Notes on a minibinder for an HNH domain-containing protein

The target is an HNH domain-containing protein from Salinivirgaceae: MNNFKCPKCDAYLNICDQIVLAAENEIGQHGLILLHQELGNYTVDFHEKFNVTQGEKLKLYCPACHKNLTSHKTDELAHIVMEDEDGTPFEIHFSKTKGEEATYKIEGKSVEYYGISHPKYLNFFNLSAIK
The binder is an 82-residue minibinder, and its starting sequence was: NFLKKIEKKLDELEEMVDKKEDIKKLISKADIIIEMIEFEDPDKYSELIKKLEKIKAYILKGNYDKAKKTIKKLKKIIKELQ

A model of the two together, with the target as the first chain:
Amino acid sequence: MNNFKCPKCDAYLNICDQIVLAAENEIGQHGLILLHQELGNYTVDFHEKFNVTQGEKLKLYCPACHKNLTSHKTDELAHIVMEDEDGTPFEIHFSKTKGEEATYKIEGKSVEYYGISHPKYLNFFNLSAIK
Amino acid sequence: NFLKKIEKKLDELEEMVDKKEDIKKLISKADIIIEMIEFEDPDKYSELIKKLEKIKAYILKGNYDKAKKTIKKLKKIIKELQ
Repeated sequence: MNNFKCPKCDAYLNICDQIVLAAENEIGQHGLILLHQELGNYTVDFHEKFNVTQGEKLKLYCPACHKNLTSHKTDELAHIVMEDEDGTPFEIHFSKTKGEEATYKIEGKSVEYYGISHPKYLNFFNLSAIK
Repeated sequence: NFLKKIEKKLDELEEMVDKKEDIKKLISKADIIIEMIEFEDPDKYSELIKKLEKIKAYILKGNYDKAKKTIKKLKKIIKELQ
């Protein structure tokens, strides 16, 4: 079973099949966002009082250490760590924008991509390793 | 529907305690559940939060039997609230 961790504090972010992150929408409301842990599955649960409009860019934070999860590749993406069942770590970068289905899984020089919007940010990754 | 989501996550936490998984992982997962309850309604569900804090304390002490029993009590409380 894969686990997901904060790249800054190593706290585990997932339970069952969901990744739990703290979020702030563009009007400054705070909430929790529950992402599906399967890469390429863009099912998301929001609390009914935490409204996010299509095309809105969220600020995403670790719920444990409260640090910003913005990717070092670009401020359009968030960054978390995935551990596979063997303990192998992968960088997971994904769009912070609702409706943008773009996810990148990185191990060393290898890049896997998911989602229909994946071409949008490919230029931030090593193209010779992209599958 | 909220209480069913919590019950499902407690089922996983109980399984992890049975397997005596890593303490830091167990505490992180318990904290996720607490955060979800605090976001939903911390005053209404304060008893659930208190039980989860007790579960964390047992895990930190290495008392997996009491942690598991407390998870079972918590799941019973959740079923009575539904």
All structures here are modelled, and every verdict on binding is a computed estimate from how a structure prediction model judged the interface; nothing was measured.

Round 1 tried K25F and S28I in the starting design. Together they shifted predicted binding strongly in the unfavorable direction, so neither was kept. Both residues sit on the binder's helix 2, where Lys25 lay against the target's Tyr12 and the Ser28 side chain hydrogen-bonded to that residue's backbone. The new pair gave no reliable pose, so its contacts are unknown. Ile cannot make the serine's side-chain hydrogen bond, which may be part of the cost, but the two substitutions were not separated.

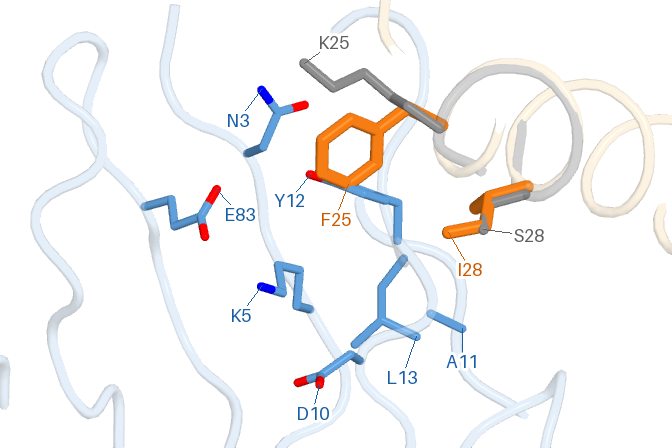
Close-up of K25F and S28I laid onto the earlier design's pose, with old side chains in gray, new ones in orange and target residues, including Asn3, Asp10 and Tyr12, in blue. Only one of the repeated predictions is pictured each time, with dashes for its possible hydrogen bonds; the text counts only contacts that most of the models share.

Round 2 tried K5M and I55V, again in the starting design. The pair was predicted to be favorable for binding, and both were carried forward. On helix 1, Lys5 had formed a salt bridge with the target's Asp45; Met5 gave that up and rested against the target's Leu34 instead. Residue 55, on helix 3, had no steady target contact before or after. The binder's Lys29 also picked up contact with the target's Tyr12. A plausible reading is that greasy Met suits Leu34 better than Lys did.

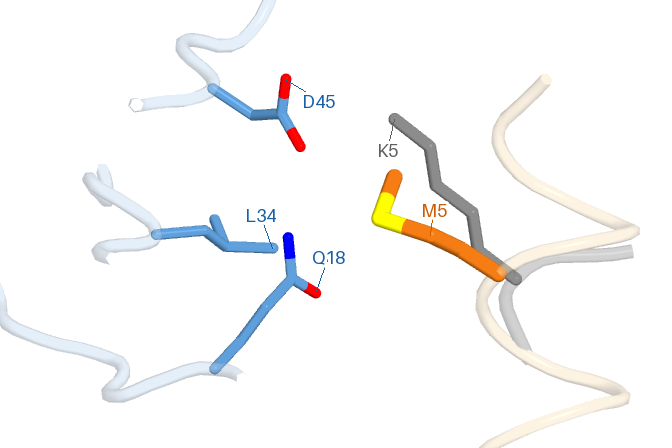
Close-up of K5M, with the target's Gln18, Leu34 and Asp45.

Round 3 tried F39E alone. Predicted effect on affinity: strongly detrimental, and Phe39 stayed. This helix 2 residue sat against the target's Gly31, Leu32 and His47. With Glu there the model could not settle on a pose, so no new contacts can be described. Swapping a large aromatic ring for a charged chain probably removed nonpolar contact that this patch needs.

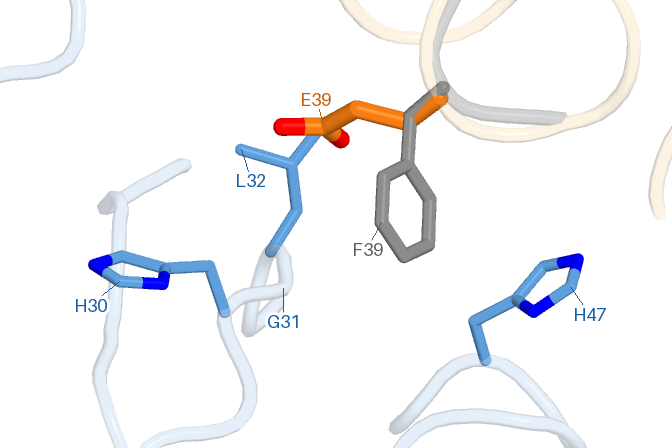
Close-up of F39E laid onto the earlier design's pose, with the target's Gly31, Leu32 and His47.

Round 4 tried E12R, K24N and K29E. After these the binder was predicted to bind far more loosely, and all three were dropped. The Glu12 side chain, on helix 1, had hydrogen-bonded to the backbone of the target's Cys16 and touched Ile15 and Cys16. On helix 2, Lys24 only grazed the target's Asp10, while Lys29 hydrogen-bonded to Asn3 and to the backbone of Asn14 and lay along Tyr12, Asn14 and Ile15. The variant's pose was unreliable. Reversing the charge at two well-connected positions may have hurt, though the trio hides each share.

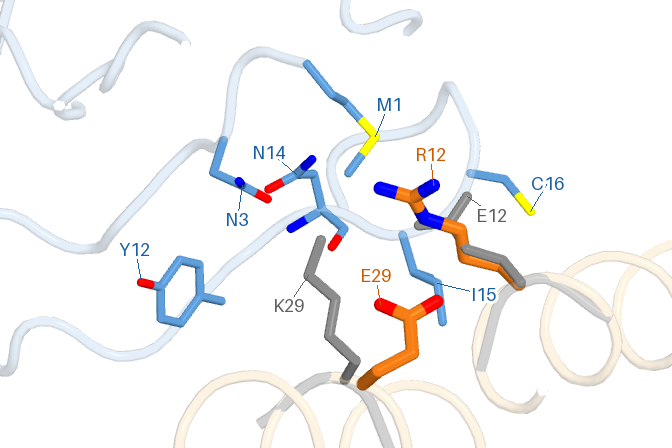
Close-up of E12R and K29E laid onto the earlier design's pose, with the target's Asn3, Tyr12, Asn14, Ile15 and Cys16.

Round 5 returned to position 39 with F39K. This variant was predicted to bind the target far less avidly than the best design so far, which kept its Phe. The contacts at stake were again the target's Gly31, Leu32 and His47, and again no dependable pose emerged. Since a positive and a negative side chain both fared badly here, the likelier problem is the lost aromatic ring, not the sign of the charge.

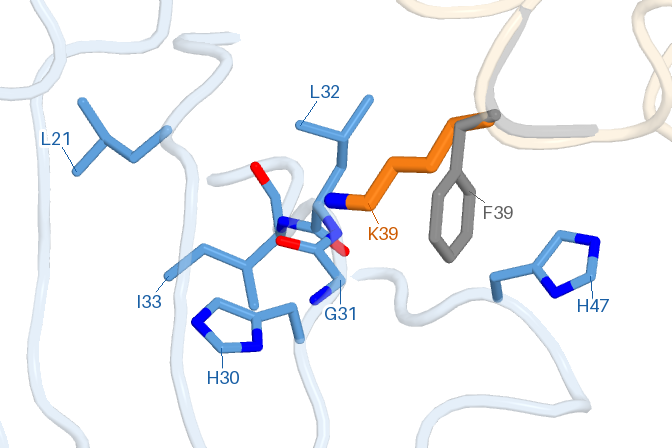
Close-up of F39K laid onto the earlier design's pose, with the target's Gly31, Leu32 and His47.

Round 6 tried K8F, I32L and E40S. Placed in the best design so far, they shifted predicted binding strongly in the unfavorable direction, and none was kept. Lys8, on helix 1, had brushed the target's Cys16. On helix 2, Ile32 nestled among Leu13, Asn14, Ile15 and Val20 of the target, and Glu40 hydrogen-bonded to its His47. The new contacts could not be modelled with confidence. Ser is shorter than Glu and may not reach His47, but nothing here shows which substitution did the damage.

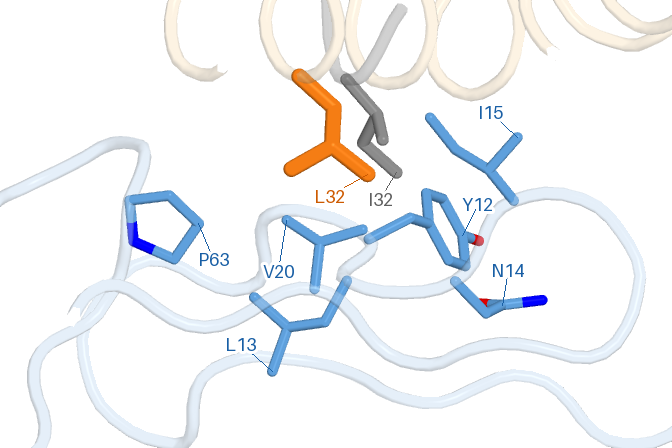
Close-up of I32L, with the target's Leu13, Asn14, Ile15 and Val20.

Round 7 tried K9F alone. It was predicted to be favorable for binding and became part of the best design so far. On helix 1, Lys9 had touched the target's Ile15 and Cys16 and hydrogen-bonded to Gln18. Phe9 kept the first two contacts and lost the hydrogen bond. Elsewhere, the binder's Lys29 lost its hydrogen bond to Asn3 and its contact with Tyr12. The gain despite these losses suggests that an aromatic side chain suits this largely nonpolar spot.

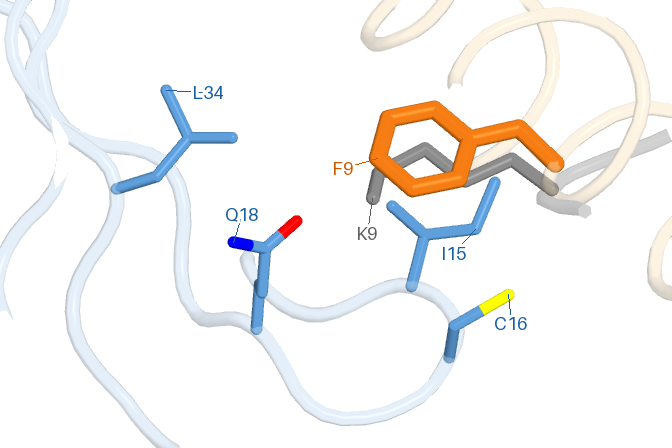
Close-up of K9F, with the target's Ile15, Cys16 and Gln18.

Round 8 tried F9W, M36V and E40A. Predicted effect on affinity: beneficial, and all three were carried forward. Trp9 held Ile15 and Cys16 of the target, added contact with Gln18 and Leu34, and restored a hydrogen bond to Gln18. On helix 2, Val36 exchanged the target's Leu34 for Val20 while keeping Leu32. Ala40 lost the side-chain hydrogen bond to His47 but still touched it, and its backbone kept a hydrogen bond to Lys49. The binder's Lys29 regained Asn3 and Tyr12. Trp is larger than Phe and can hydrogen-bond, which may explain some of the gain, though the three were not tested apart.

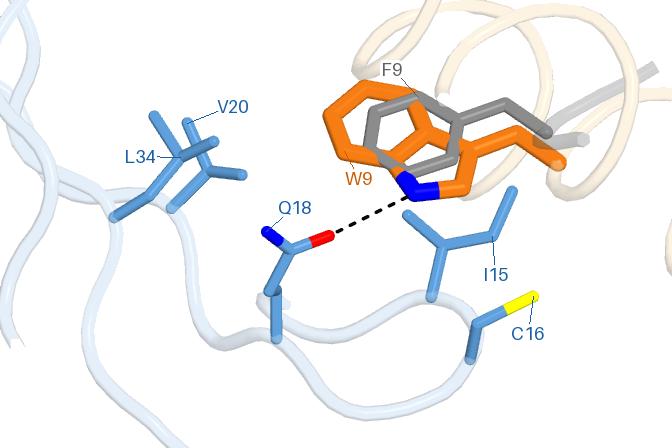
Close-up of F9W, with the target's Ile15, Cys16, Gln18 and Leu34.

Round 9 tried D31H, F39E and A40Y. After these the binder was predicted to bind more loosely, and the best design so far was unchanged. All three lie on helix 2. His31 gained contact with the target's Ala64, where Asp31 had none. Glu39 still touched Gly31 and Leu32 but lost His47, and Tyr40 met His47 without the backbone hydrogen bond to Lys49. Lys29 also let go of Asn14 and Ile15, and Glu35 of Pro63. The loss of the Phe39 ring is a likely contributor, with the others' shares unknown.

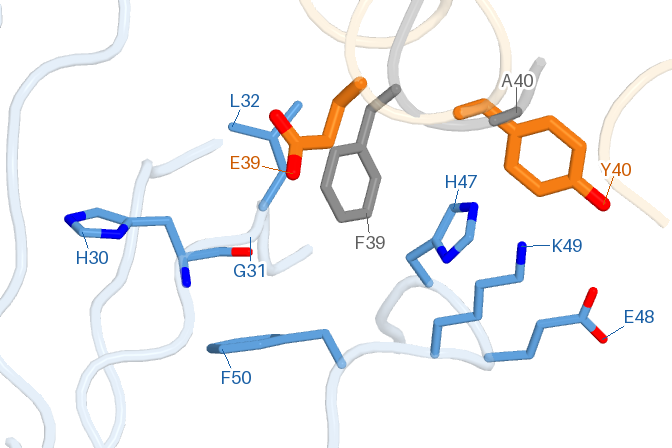
Close-up of F39E and A40Y, with the target's Gly31, Leu32, His47 and Lys49.

Round 10 tried K8Q and E35R. This variant was predicted to bind the target more avidly than the best design so far, and both substitutions were kept. Gln8 gave up a salt bridge with the target's Asp17 and was left only grazing Cys16. On helix 2, Glu35 had touched the target's Pro63; Arg35 touched both Pro63 and Ala64. The longer Arg side chain may simply cover more of this loop, though the pair was not split.

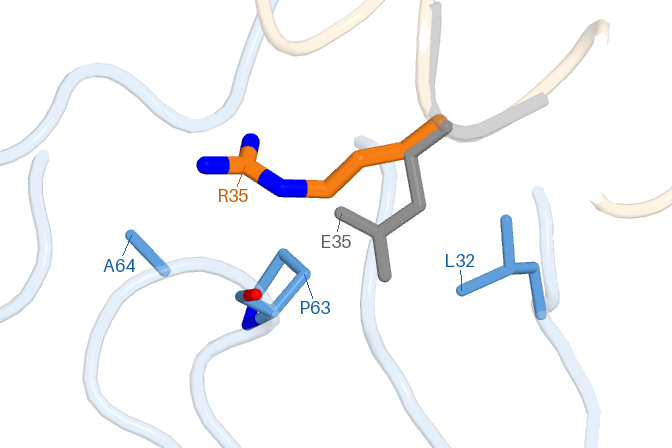
Close-up of E35R, with the target's Leu32, Pro63 and Ala64.

Round 11 tried K24L and F39E. In the best design so far, they shifted predicted binding strongly in the unfavorable direction, and both were dropped. Leu24 made only slight contact with the target's Asp10 and Tyr12. Phe39 had by now reached Phe50 as well as Gly31, Leu32 and His47; Glu39 kept only Leu32 and His47, adding a backbone hydrogen bond to the latter. Arg35 lost Ala64. That extra hydrogen bond apparently did not make up for the missing aromatic contact.

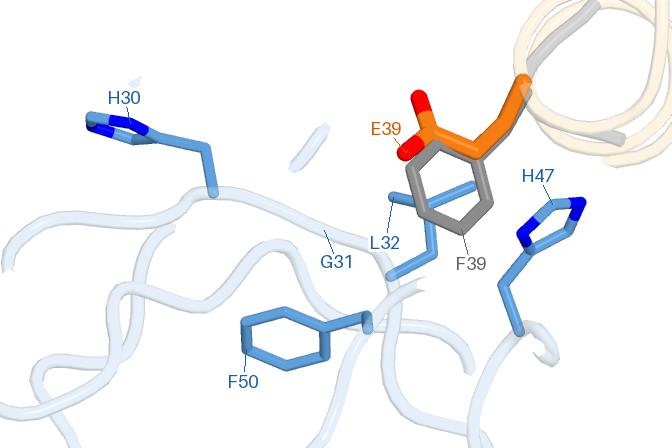
Close-up of F39E, with the target's Gly31, Leu32, His47 and Phe50.

Round 12 tried F39E and A40Y. The pair was predicted to be unfavorable for binding, and neither was kept. Glu39 touched the target's Gly31 and Leu32 but not His47 or Phe50. Tyr40 sat against His47, as Ala40 had. Arg35 moved from Pro63 and Ala64 to Leu32. A neighboring Tyr evidently did not replace what Phe39 supplied, perhaps because it reached only His47.

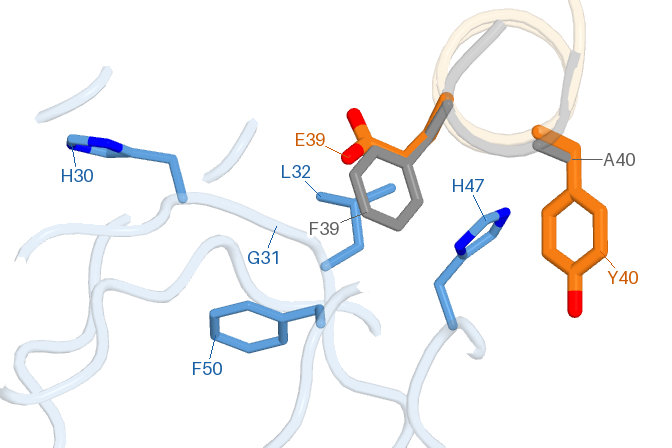
Close-up of F39E and A40Y, with the target's Gly31, Leu32, His47 and Phe50.

Round 13 tried K29N and A40Y. Predicted effect on affinity: detrimental, so Lys29 and Ala40 stayed. Asn29 kept its side-chain hydrogen bond to the backbone of the target's Asn14 and its contact with Ile15, but lost Asn3 and Tyr12. Tyr40 again met only His47. Lys24 gained a salt bridge with Asp10 and contact with Tyr12, while Glu12 lost its hydrogen bond to the Cys16 backbone. Asn is shorter than Lys, which may account for the reduced reach at position 29.

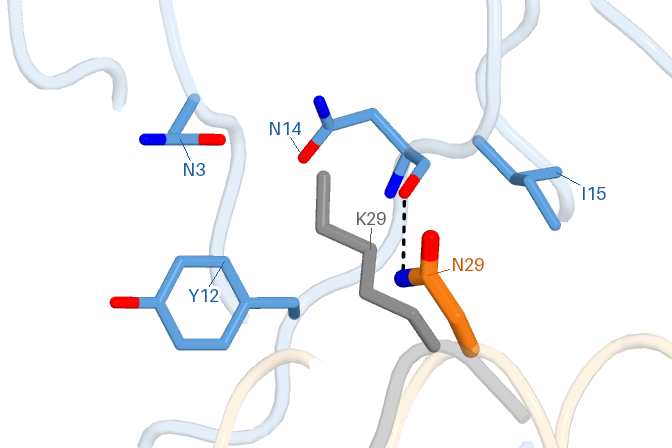
Close-up of K29N, with the target's Asn3, Tyr12, Asn14 and Ile15.

Round 14 tried W9K and R35E, which put the starting residues back at both positions. After these the binder was predicted to bind far more loosely, and neither was kept. Trp9 had covered the target's Ile15, Cys16, Gln18 and Leu34, with a hydrogen bond to Gln18, and Arg35 had covered Pro63 and Ala64. No trustworthy pose came back. Losing the large aromatic surface of Trp9 is a reasonable suspect, but the pair cannot prove it.

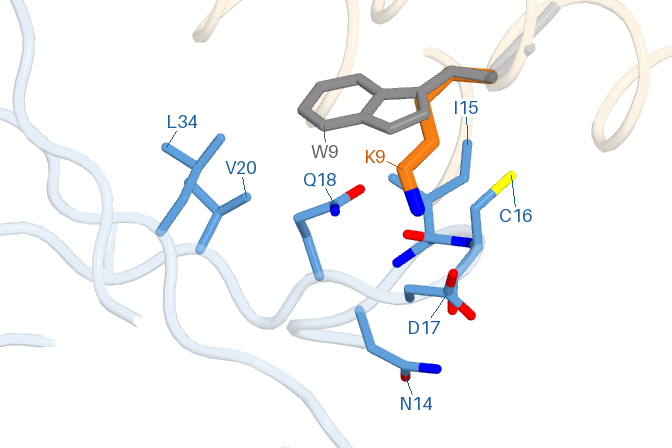
Close-up of W9K laid onto the earlier design's pose, with the target's Ile15, Cys16, Gln18 and Leu34.

Round 15 tried E12L and R35K. This variant was predicted to bind the target far less avidly than the best design so far, and both were rejected. Leu12 touched the target's Ile15 and Cys16 but lost the hydrogen bond to the Cys16 backbone. Lys35 gained a hydrogen bond to the Pro63 backbone yet no longer touched Ala64, and Trp9 lost contact with Gln18. Leu has no polar group to replace Glu12's hydrogen bond, which may matter here.

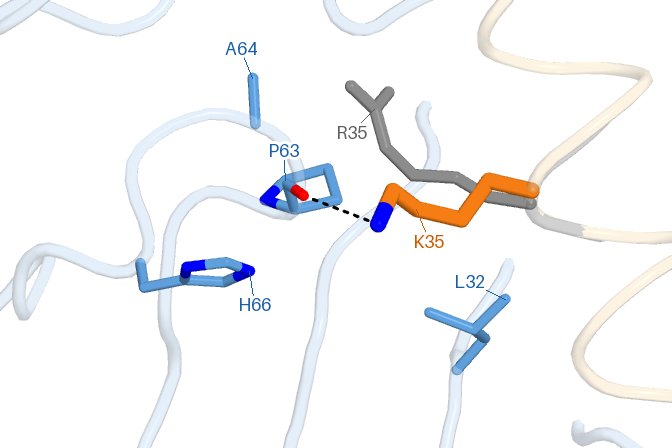
Close-up of R35K, with the target's Pro63 and Ala64.

Round 16 tried S28I and A40Q. In the best design so far, they shifted predicted binding strongly in the unfavorable direction, and neither was carried forward. Ser28 had been hydrogen-bonding to the backbone of the target's Tyr12, and Ala40 touching His47. The variant's pose was too uncertain to read. As before, Ile could not supply the serine's hydrogen bond, though A40Q may share the blame.

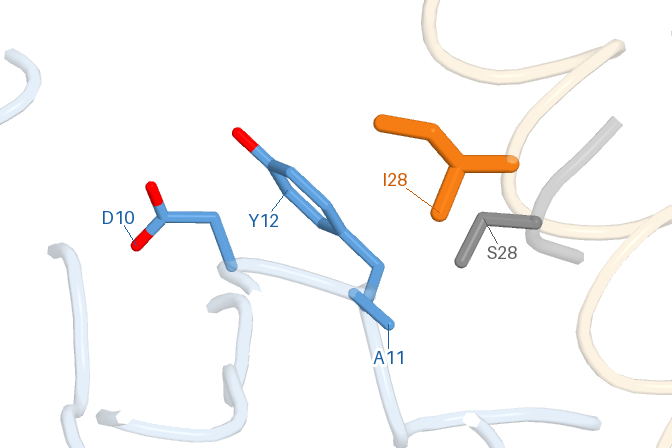
Close-up of S28I, with the target's Asp10, Ala11 and Tyr12.

Round 17 tried K29W and I32L. The pair was predicted to be strongly unfavorable for binding, and both were dropped. Trp29 kept the hydrogen bond to the target's Asn14 backbone and touched Ile15 and Cys16, but lost Asn3 and Tyr12. Leu32 traded Asn14 for Ile15 and Pro63. Trp9 lost Gln18 altogether, and Glu12 its hydrogen bond to the Cys16 backbone. Bulky Trp29 may have disturbed these neighbors.

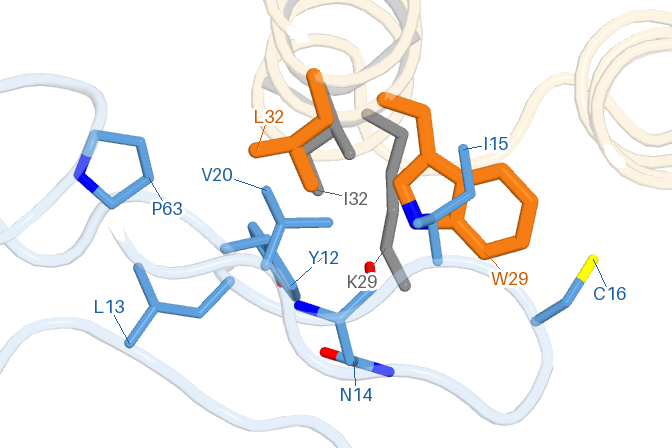
Close-up of K29W and I32L, with the target's Tyr12, Asn14, Ile15, Cys16 and Pro63.

Round 18 tried F39E, A40Y and K69N. Predicted effect on affinity: detrimental, and none was kept. Glu39 lost the target's Gly31 and Phe50, keeping Leu32 and His47 with a backbone hydrogen bond to His47. Tyr40 still touched His47, and Arg35 again left Pro63 and Ala64 for Leu32. Residue 69, on helix 4, had no steady target contact either way. The missing Phe39 ring again offers the simplest explanation.

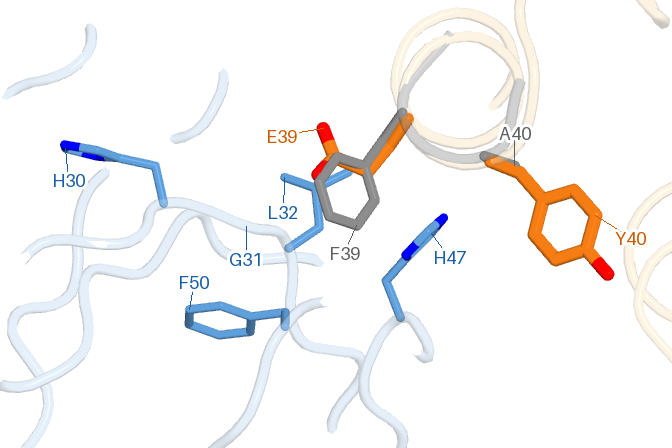
Close-up of F39E and A40Y, with the target's Gly31, Leu32, His47 and Phe50.

The best design overall was the one reached in round 10, carrying K5M, K8Q, K9W, E35R, M36V, E40A and I55V, and predicted to bind far better than the start: NFLKMIEQWLDELEEMVDKKEDIKKLISKADIIIRVIEFADPDKYSELIKKLEKVKAYILKGNYDKAKKTIKKLKKIIKELQ

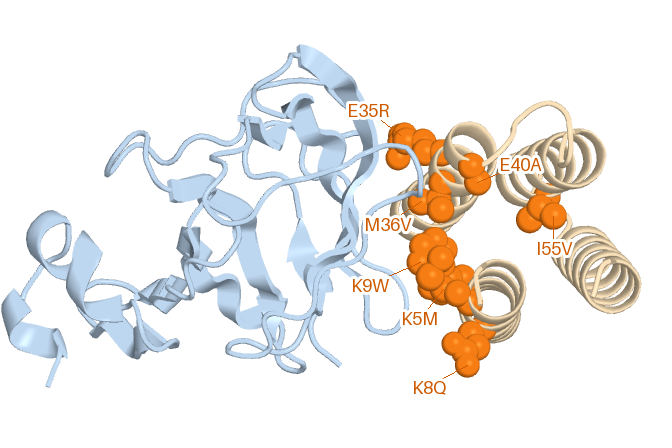
The whole final complex, with the target in pale blue, the binder in pale orange and the side chains that differ from the start as orange spheres.

The predictions favor a binder that presents nonpolar surface to this target, with a few well-placed polar contacts. Position 39 wants Phe against Gly31, Leu32, His47 and Phe50: Glu and Lys each failed there alone, and Glu failed in every combination. Position 9 wants an aromatic residue over Ile15 and Cys16. Phe beat Lys on its own, and Trp, which also reached Gln18 and Leu34, arrived in a winning group. Met5 and Val36 fit the same nonpolar pattern, with less certainty because they too came in company.

Among the polar positions, it looks safest to keep Ser28 and Glu12 for their hydrogen bonds to the backbones of Tyr12 and Cys16, and Lys29 for its links to Asn3 and Asn14. Every replacement tried at these three lost, but always alongside other changes. The same doubt covers Ile32, where Leu lost twice, and Arg35, which was favored over Glu and Lys only in pairs. At position 40, small Ala came in with a winning group, while Ser, Gln and Tyr appeared only in losing ones. Above all, avoid putting a charge at position 39, and do not count on a new hydrogen bond to repay lost aromatic contact.